The target was a bacterial SUI1 domain-containing protein.

Target sequence: MSDRPVYSTDPDWGKPGTPRQPEPVRLCFARGAKGSGVTRMERLVMHPTHKDRMLSALKKHLGCGGTLKDGSFEFQGDHRDKLEKYLLGQGYKVRRVGG

Starting nanobody (numbered sequentially along the chain): QVQLQESGGGLVQPGGSLRLSCAASGFNLSDWLMYWVRQAPEKGLEWVSTIIQIIDVSYYKDSVKGRFTVSRDNAKNTLYLQMNSLKPEDAAQYYCARLGLSRDTGERYLYRGQGTQVTVSS

The predicted pose of the binder on its target:
Amino acid sequence: MSDRPVYSTDPDWGKPGTPRQPEPVRLCFARGAKGSGVTRMERLVMHPTHKDRMLSALKKHLGCGGTLKDGSFEFQGDHRDKLEKYLLGQGYKVRRVGG
Amino acid sequence: QVQLQESGGGLVQPGGSLRLSCAASGFNLSDWLMYWVRQAPEKGLEWVSTIIQIIDVSYYKDSVKGRFTVSRDNAKNTLYLQMNSLKPEDAAQYYCARLGLSRDTGERYLYRGQGTQVTVSS
């Protein structure tokens, strides 16, 4: 038992060095014709060069194609569960929205 | 179970260097936001560095920028802090920490290890 959770009251914990994200990252799945579809990840506030790095990392993590359009991400297929877990582990709040 | 074990601390003179290690088990470092933090006697925890692995970016407290460098070895699931040009003000217990969320309250908190002591004295 060398490690255990610690609640911190220091207001600088958990926010320094993380881009400000005033609202949750939005995840939705848009169904296409004949069983196709895309997962959209929207409202991520991040410098464009960091978004390019994130797109590359997420395509590898999900094993799928993806694009960055107008500051929002699209990934081929339904990846909402994997994306939510990954984003939560990176410190982002996530909201699933209609679909 | 989540475990973090820091090592590599010691006694150095001002201007010296140390490399701290943080061995993680029970989770993959690359999936989680990680931190280096420190605590001097009778002080609160102080943020040192944030490691955002998904975009391969690290941030540093201004007073350590240029002197401290984070790195990682994903195959060993280990995070490192290279500390150069150490000053007496850097003396502290150093911890690596992983972000967590309270299930009951939604509050963010940090998992940390027992820490490793860095002492800087002339």

All structures and binding outcomes described here were computed predictions, not measurements.

The first variant combined Ser30Leu in the nanobody's CDR1 with Val57Glu in CDR2, and was predicted to be tolerated. Leu30, like the serine, only grazed target Tyr86 and Gln90. Glu57 kept the valine's contact with target His50, adding a hydrogen bond to it and a salt bridge to target Arg53, but binder Ile55 lost its packing against that arginine. These changes may have offset each other, and the starting design was retained.

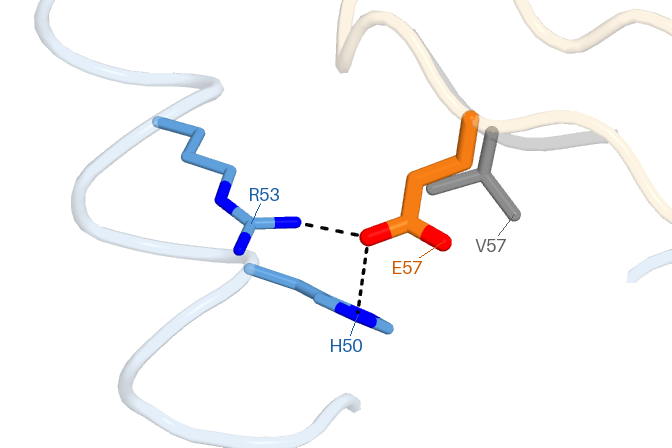
Val57Glu beside target His50 and Arg53, with the old side chain in gray, the new one in orange and target residues in blue. These views use one predicted model apiece and draw its polar contacts as dashes; the text goes by what most predictions agree on, which may be fewer bonds.

Ser30Asn alone left the modelled interaction about as strong as before. Asparagine also stayed at the fringe of target Tyr86 and Gln90, although neighboring binder Asp31 gained contact with that tyrosine. The substitution was not kept.

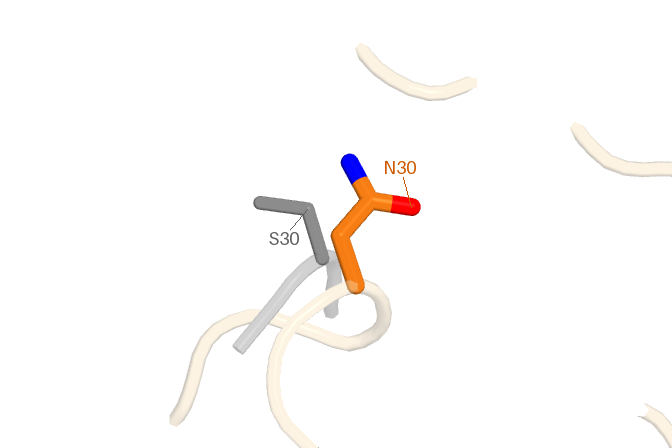
Ser30Asn, with no target residue near enough to be drawn.

Asp31His with Val57Trp was predicted to be tolerated. In CDR1, His31 preserved the backbone hydrogen bond to target Gln90 and added packing against target His61 and Tyr86. The bulkier Trp57 reached target Arg53 as well as His50. The extra contacts brought no predicted advantage, so neither substitution was adopted.

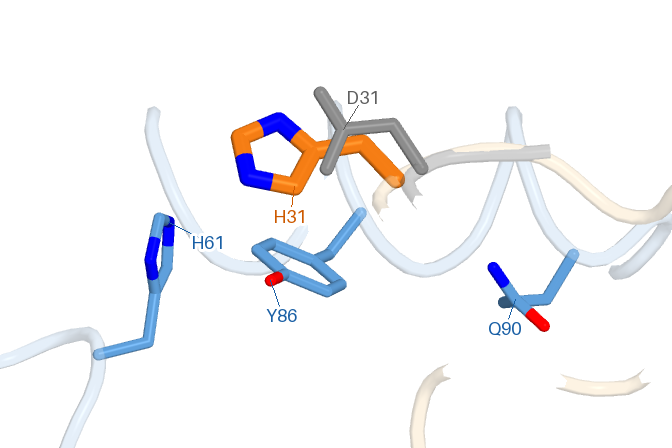
Asp31His with target His61, Tyr86 and Gln90.

Two CDR2 substitutions, Thr50Asn and Ile54Asp, were predicted to destabilize the complex severely, leaving no reliable binding arrangement. Thr50 had hydrogen-bonded to the backbone of target Pro16, while Ile54 had nestled among target Met54, Leu58, Tyr86 and Gln90. Burying a carboxylate in that largely nonpolar patch was probably costly, though the two effects could not be separated.

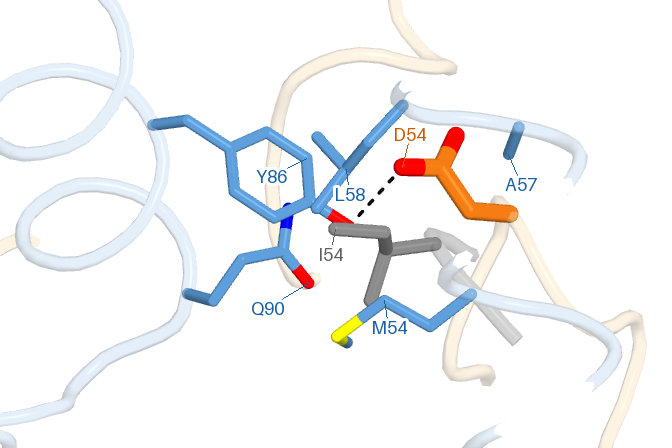
Ile54Asp with target Met54, Ala57, Leu58, Tyr86 and Gln90.

Trp32Tyr, in CDR1, outperformed the starting design in silico. Both aromatic residues lay against target Gly89, so the contacts did not explain the preference for tyrosine. This variant became the best design so far.

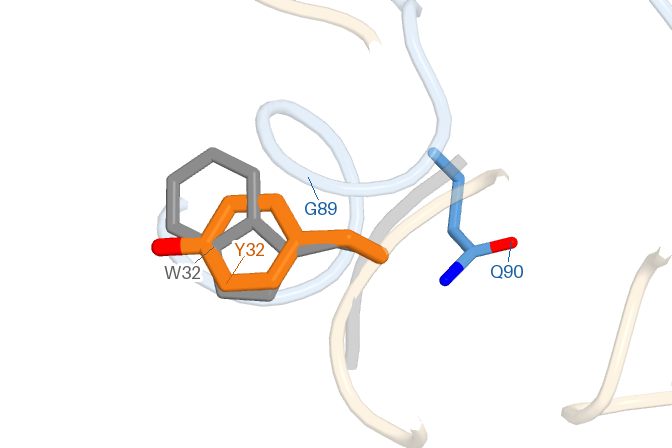
Trp32Tyr with target Gly89 and Gln90.

On that background, Tyr32Gly with Leu33Thr was predicted to be highly damaging, and the nanobody could not be placed with confidence. Tyr32 had covered target Gly89, while Leu33 had formed a backbone-to-backbone hydrogen bond with that glycine and leaned on target Gln90. Shrinking both side chains may have removed packing and loosened the loop that presented the bond.

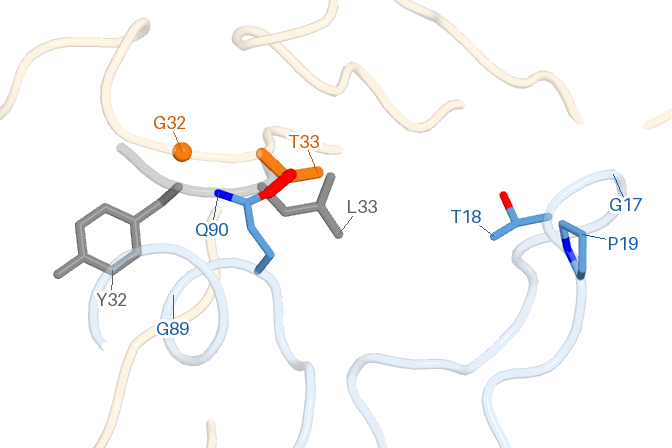
Tyr32Gly and Leu33Thr with target Gly17, Thr18, Pro19, Gly89 and Gln90.

With Ile55Glu in CDR2, the modelled interaction got weaker. Isoleucine had rested on His50, Arg53 and Met54 of a target helix, whereas glutamate kept only His50. Binder Ile54 also lost target Leu58 and Tyr86, and binder Leu101 lost target Lys93. Despite the nearby arginine, this site appeared to favor nonpolar packing over a complementary charge.

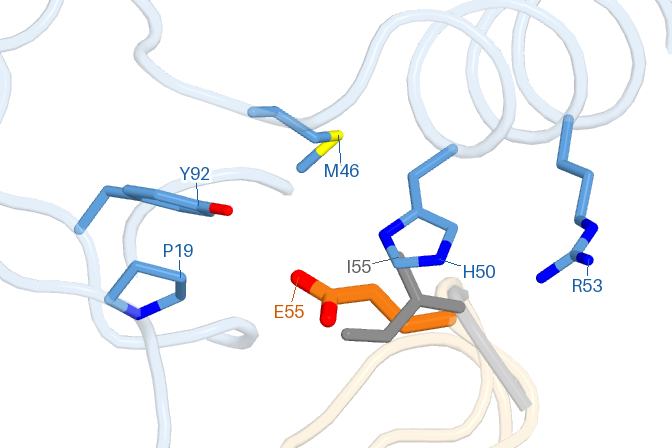
Ile55Glu near target Met46, His50 and Arg53, with the previous binder superimposed on the new pose.

The Tyr32Thr variant was expected to be a much weaker binder, and it yielded no dependable model of the complex. Here the ring that had met target Gly89 was removed while binder Leu33 was left intact. Since tryptophan and tyrosine both supported a modelled complex, position 32 seemed to need a large aromatic side chain, perhaps to lie flat over the target backbone or to shape CDR1.

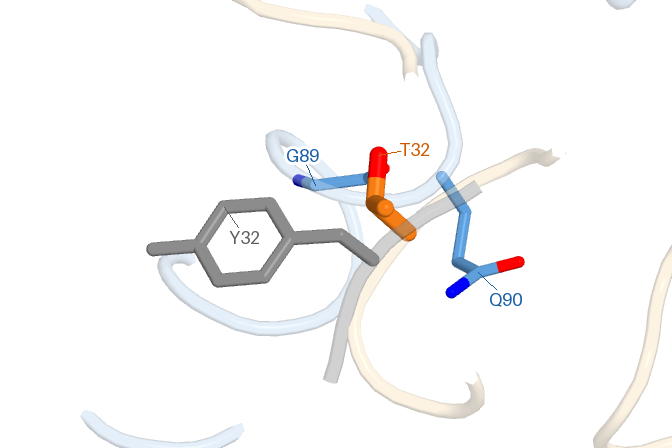
Tyr32Thr with target Gly89 and Gln90.

Asp31Thr, paired with Leu99Asn in CDR3, was predicted to be neutral. Thr31 kept the backbone hydrogen bond to target Gln90 and met target Tyr86. Where Leu99 had only brushed the target, Asn99 hydrogen-bonded to the backbone of target Leu88 and Gly89, and binder Leu101 gained target Gly91 and Tyr92. The new bonds may merely have repaid the cost of stripping water from the amide. The pair was not carried forward.

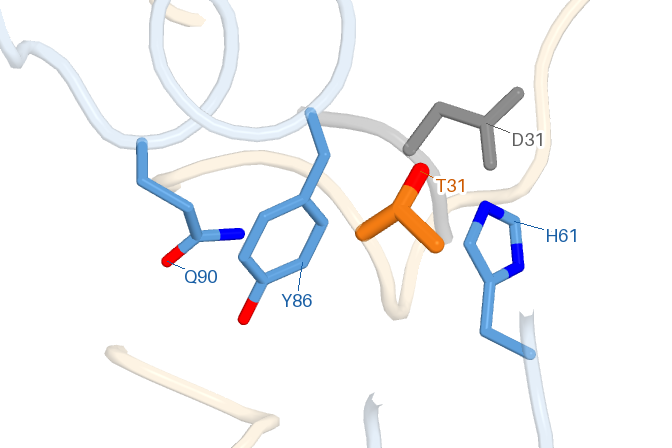
Asp31Thr with target His61, Tyr86 and Gln90.

Leu33Gln and Ile52Leu together underperformed by a wide margin in silico, with no trustworthy placement on the target. Leu33 had engaged target Gly89 and Gln90, and Ile52 in CDR2 had contacted target Gly17. Both variants that made position 33 polar fared very poorly, suggesting a need for its hydrophobic side chain, but each carried a second substitution.

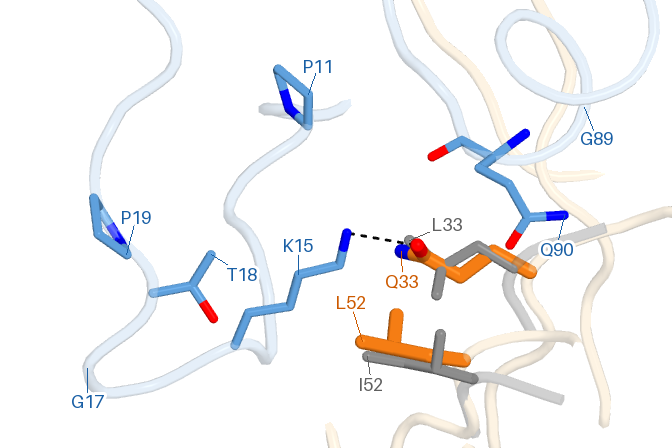
Leu33Gln and Ile52Leu with target residues including Gly17, Gly89 and Gln90.

Ile54Leu in CDR2 with Leu101Val in CDR3 was predicted to be advantageous. Leu54 kept target Gln90 but exchanged target Met54, Leu58 and Tyr86 for Ala57. The shorter Val101 settled against target Leu88, Gly91 and Tyr92 instead of Lys93. Binder Asp31 and Arg103 also gained contact with target Tyr86 and Glu84, respectively. Both substitutions preserved nonpolar character, so a better fit of shape was plausible, though neither could be credited alone. Both joined Tyr32 in the best design so far.

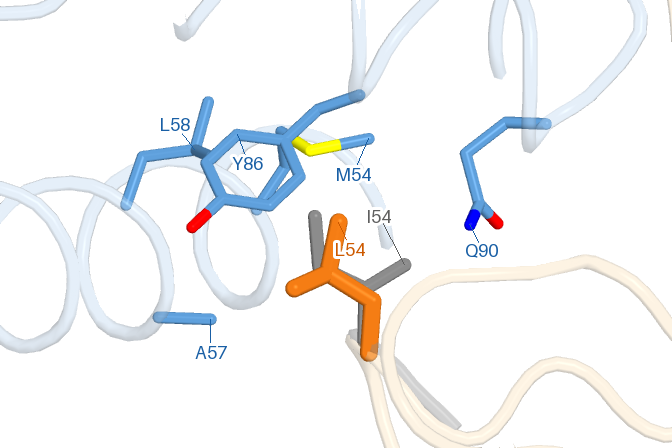
Ile54Leu with target Met54, Ala57, Leu58, Tyr86 and Gln90.

Combining Thr50Leu with Tyr109Leu weakened the modelled interaction. Leu50 had no hydroxyl to offer the backbone of target Pro16 and only skimmed target Lys15. In CDR3, Leu109 met target Val6 in place of the tyrosine's partners, target Pro5 and Tyr7. Among other losses, a hydrogen bond between binder Tyr35 and target Thr18 disappeared.

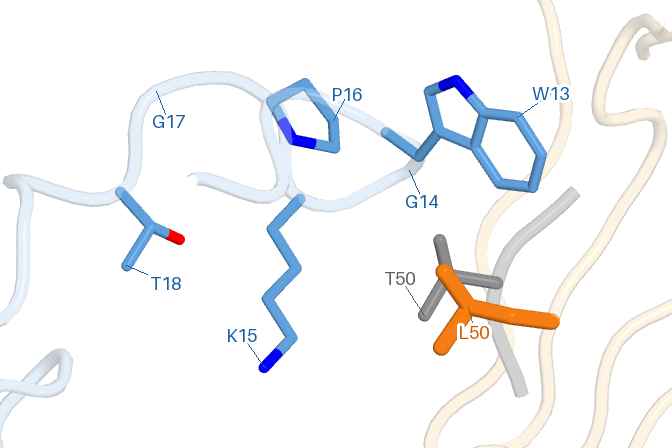
Thr50Leu with the target segment from Trp13 to Thr18.

Thr50Val alone was predicted to destabilize the complex. Valine resembles threonine in shape but has a methyl in place of the hydroxyl, so it still touched target Pro16 without hydrogen-bonding to its backbone. Binder Tyr35, Trp47 and Leu54 also lost their respective interactions with target Thr18, Lys15 and Gln90. This close comparison pointed to the hydroxyl as the valuable feature of Thr50.

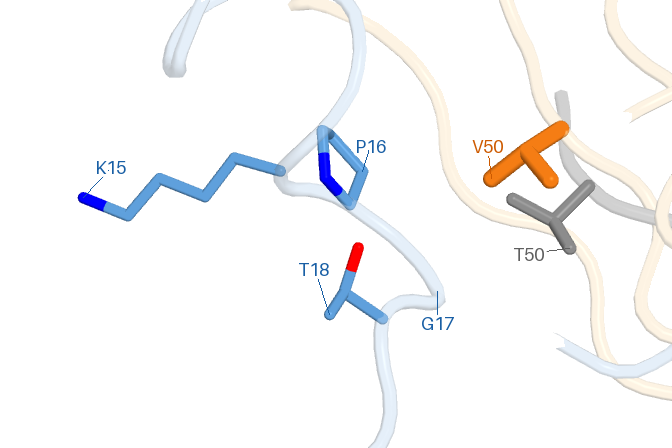
Thr50Val with target Lys15, Pro16, Gly17 and Thr18.

The CDR3 pair Gly106Asp and Arg108Gln underperformed the best design so far in silico. Position 106 barely reached target Lys93 before or after. Arg108, however, had lain against target Pro19 and hydrogen-bonded to the backbone of target Pro19 and Gly91. The shorter, neutral glutamine made only glancing contacts, which probably contributed to the decline.

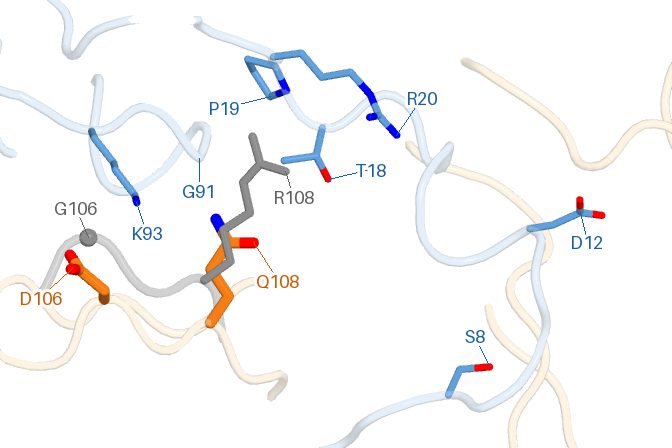
Gly106Asp and Arg108Gln with target residues including Asp12, Pro19, Gly91 and Lys93.

When Gly106Ser accompanied Arg108Gln instead, the modelled interaction got far weaker than that of the best design so far. Ser106 had no persistent target contact, Gln108 again lacked the arginine's hydrogen bonds, and binder Tyr35 lost its bond to target Thr18. Only position 106 differed from the preceding variant, so it may have mattered indirectly, through the shape of the loop.

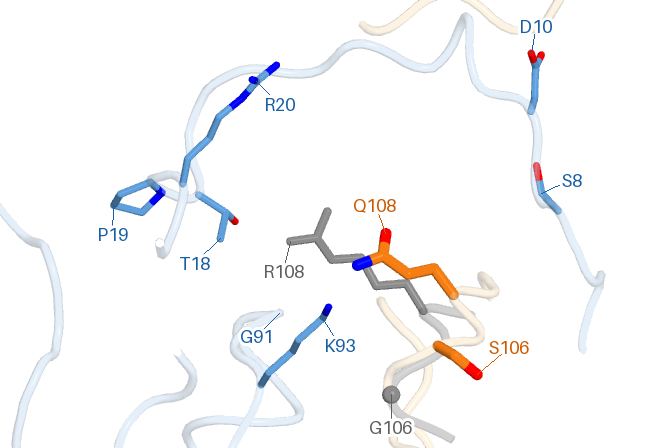
Gly106Ser and Arg108Gln with target residues including Ser8, Pro19, Gly91 and Lys93.

Tyr35Asp, in CDR1, was predicted to be severely damaging. Aspartate formed a salt bridge with target Lys15 in place of the tyrosine's hydrogen bond to target Thr18. Binder Thr50 lost its bond to target Pro16, and both it and binder Ile52 parted from target Gly17. The long aromatic side chain seemed to hold this target loop against CDR2, a role the new charge pair did not fill.

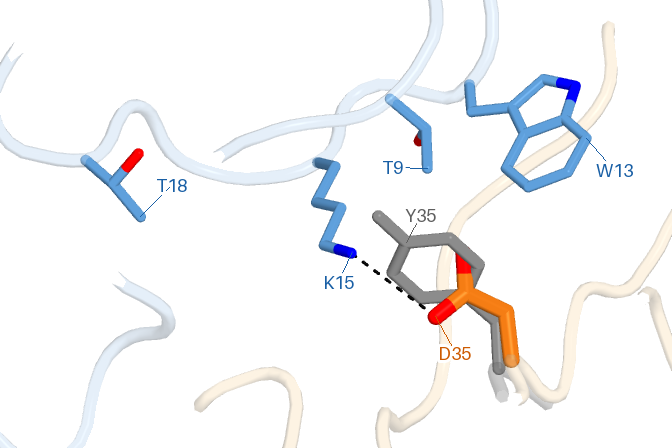
Tyr35Asp with target Thr9, Trp13, Lys15 and Thr18.

The variant carrying Ile55Asp and Leu99Thr was expected to be a far weaker binder. Asp55 gained a salt bridge to target Arg53 but gave up a backbone hydrogen bond to it, along with packing across target His50, Arg53 and Met54. Thr99 lost the leucine's contact with target Gly91. Although either substitution could have contributed, the result agreed with Ile55Glu in disfavoring an acid at position 55.

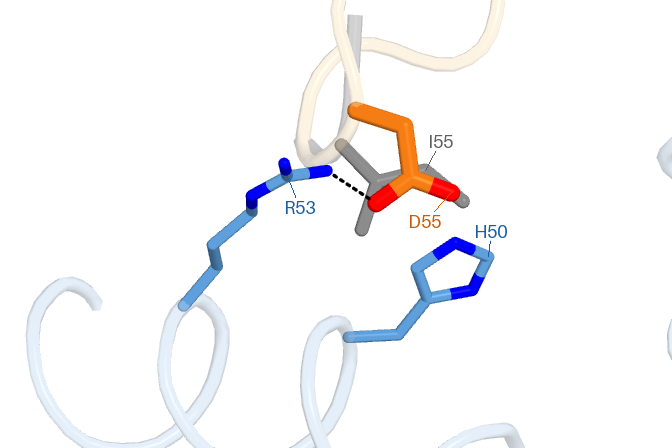
Ile55Asp near target His50 and Arg53, with the previous binder superimposed on the new pose.

Asp31Asn with Leu54Phe was predicted to stabilize the complex. Asn31 retained the aspartate's interactions with target Tyr86 and Gln90 and added target His61. Whereas Leu54 had touched target Ala57 and Gln90, Phe54 spread across target Met46, His50, Arg53, Met54 and Gln90. Binder Ile55 and Val57 ceded some contacts there, while framework Leu45 gained target Trp13. Flexible methionines accommodate aromatic rings well, which may have helped, but neither substitution was tested alone. Both were carried forward.

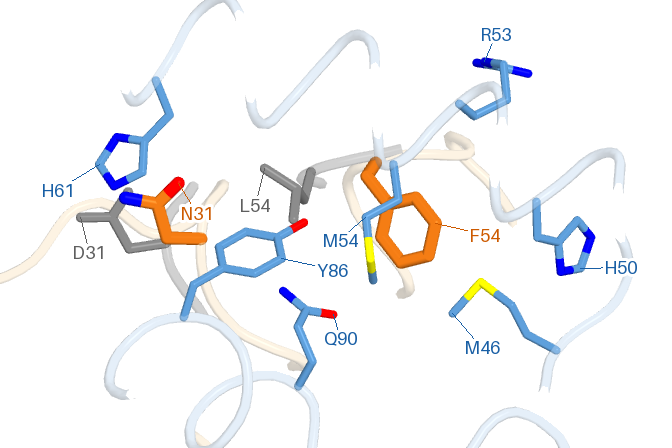
Asp31Asn and Leu54Phe with target Met46, His50, Arg53, Met54, His61, Tyr86 and Gln90.

Thr50His with Arg108Leu underperformed in silico. The original residues had hydrogen-bonded to the target backbone at Pro16 and Pro19, respectively, and their replacements made only marginal contacts. Binder Tyr35 also lost its bond to target Thr18, and framework Val37 and Leu45 lost target Trp13. A new hydrogen bond from binder Asn31 to target His61 apparently could not compensate.

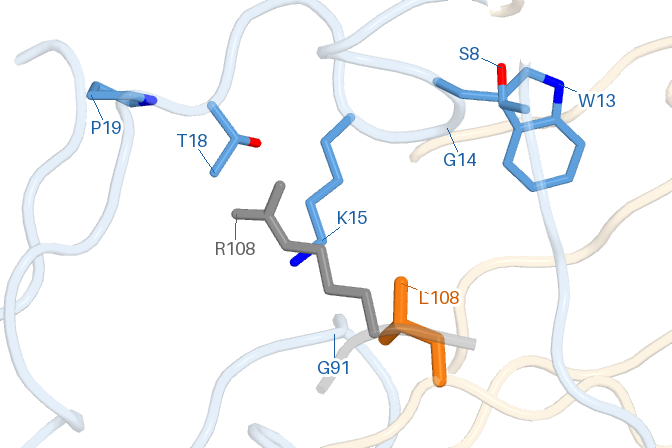
Arg108Leu with target residues including Lys15, Pro19 and Gly91.

The best design overall differed from the start by Asp31Asn, Trp32Tyr, Ile54Phe and Leu101Val. It was expected to be a much stronger binder, and its interface was modelled with confidence.

Final nanobody: QVQLQESGGGLVQPGGSLRLSCAASGFNLSNYLMYWVRQAPEKGLEWVSTIIQFIDVSYYKDSVKGRFTVSRDNAKNTLYLQMNSLKPEDAAQYYCARLGVSRDTGERYLYRGQGTQVTVSS

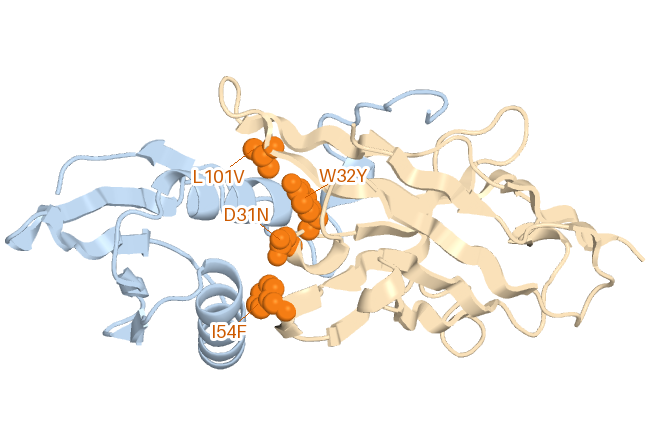
The final complex, with the target in pale blue, the binder in pale orange and side chains that differ from the start as orange spheres.

Taken together, the predictions favor a binder that covers this target's helices with nonpolar side chains. That means an aromatic residue at position 32, preferably tyrosine, and probably leucine at 33, against target Gly89 and Gln90. It also means hydrophobic residues at 54 and 55, near target His50, Arg53 and Met54. Binder Phe54, Asn31 and Val101, the last facing target Leu88, Gly91 and Tyr92, belong to the favored combination, although each entered as part of a pair.

Along the target loop from Pro16 to Pro19, the predictions favor hydrogen bonds from binder Tyr35, Thr50 and probably Arg108. Binder residues 109 to 112 and the hydrophobic framework complete the modelled interface around target Pro5 to Tyr7 and Trp13, though they were little explored. Binder positions 30, 31 and 57 accept varied side chains. The predictions argue against small residues at 32, loss of the hydroxyl at 50, and acids at 35, 55 and probably 54, even where a salt bridge can form.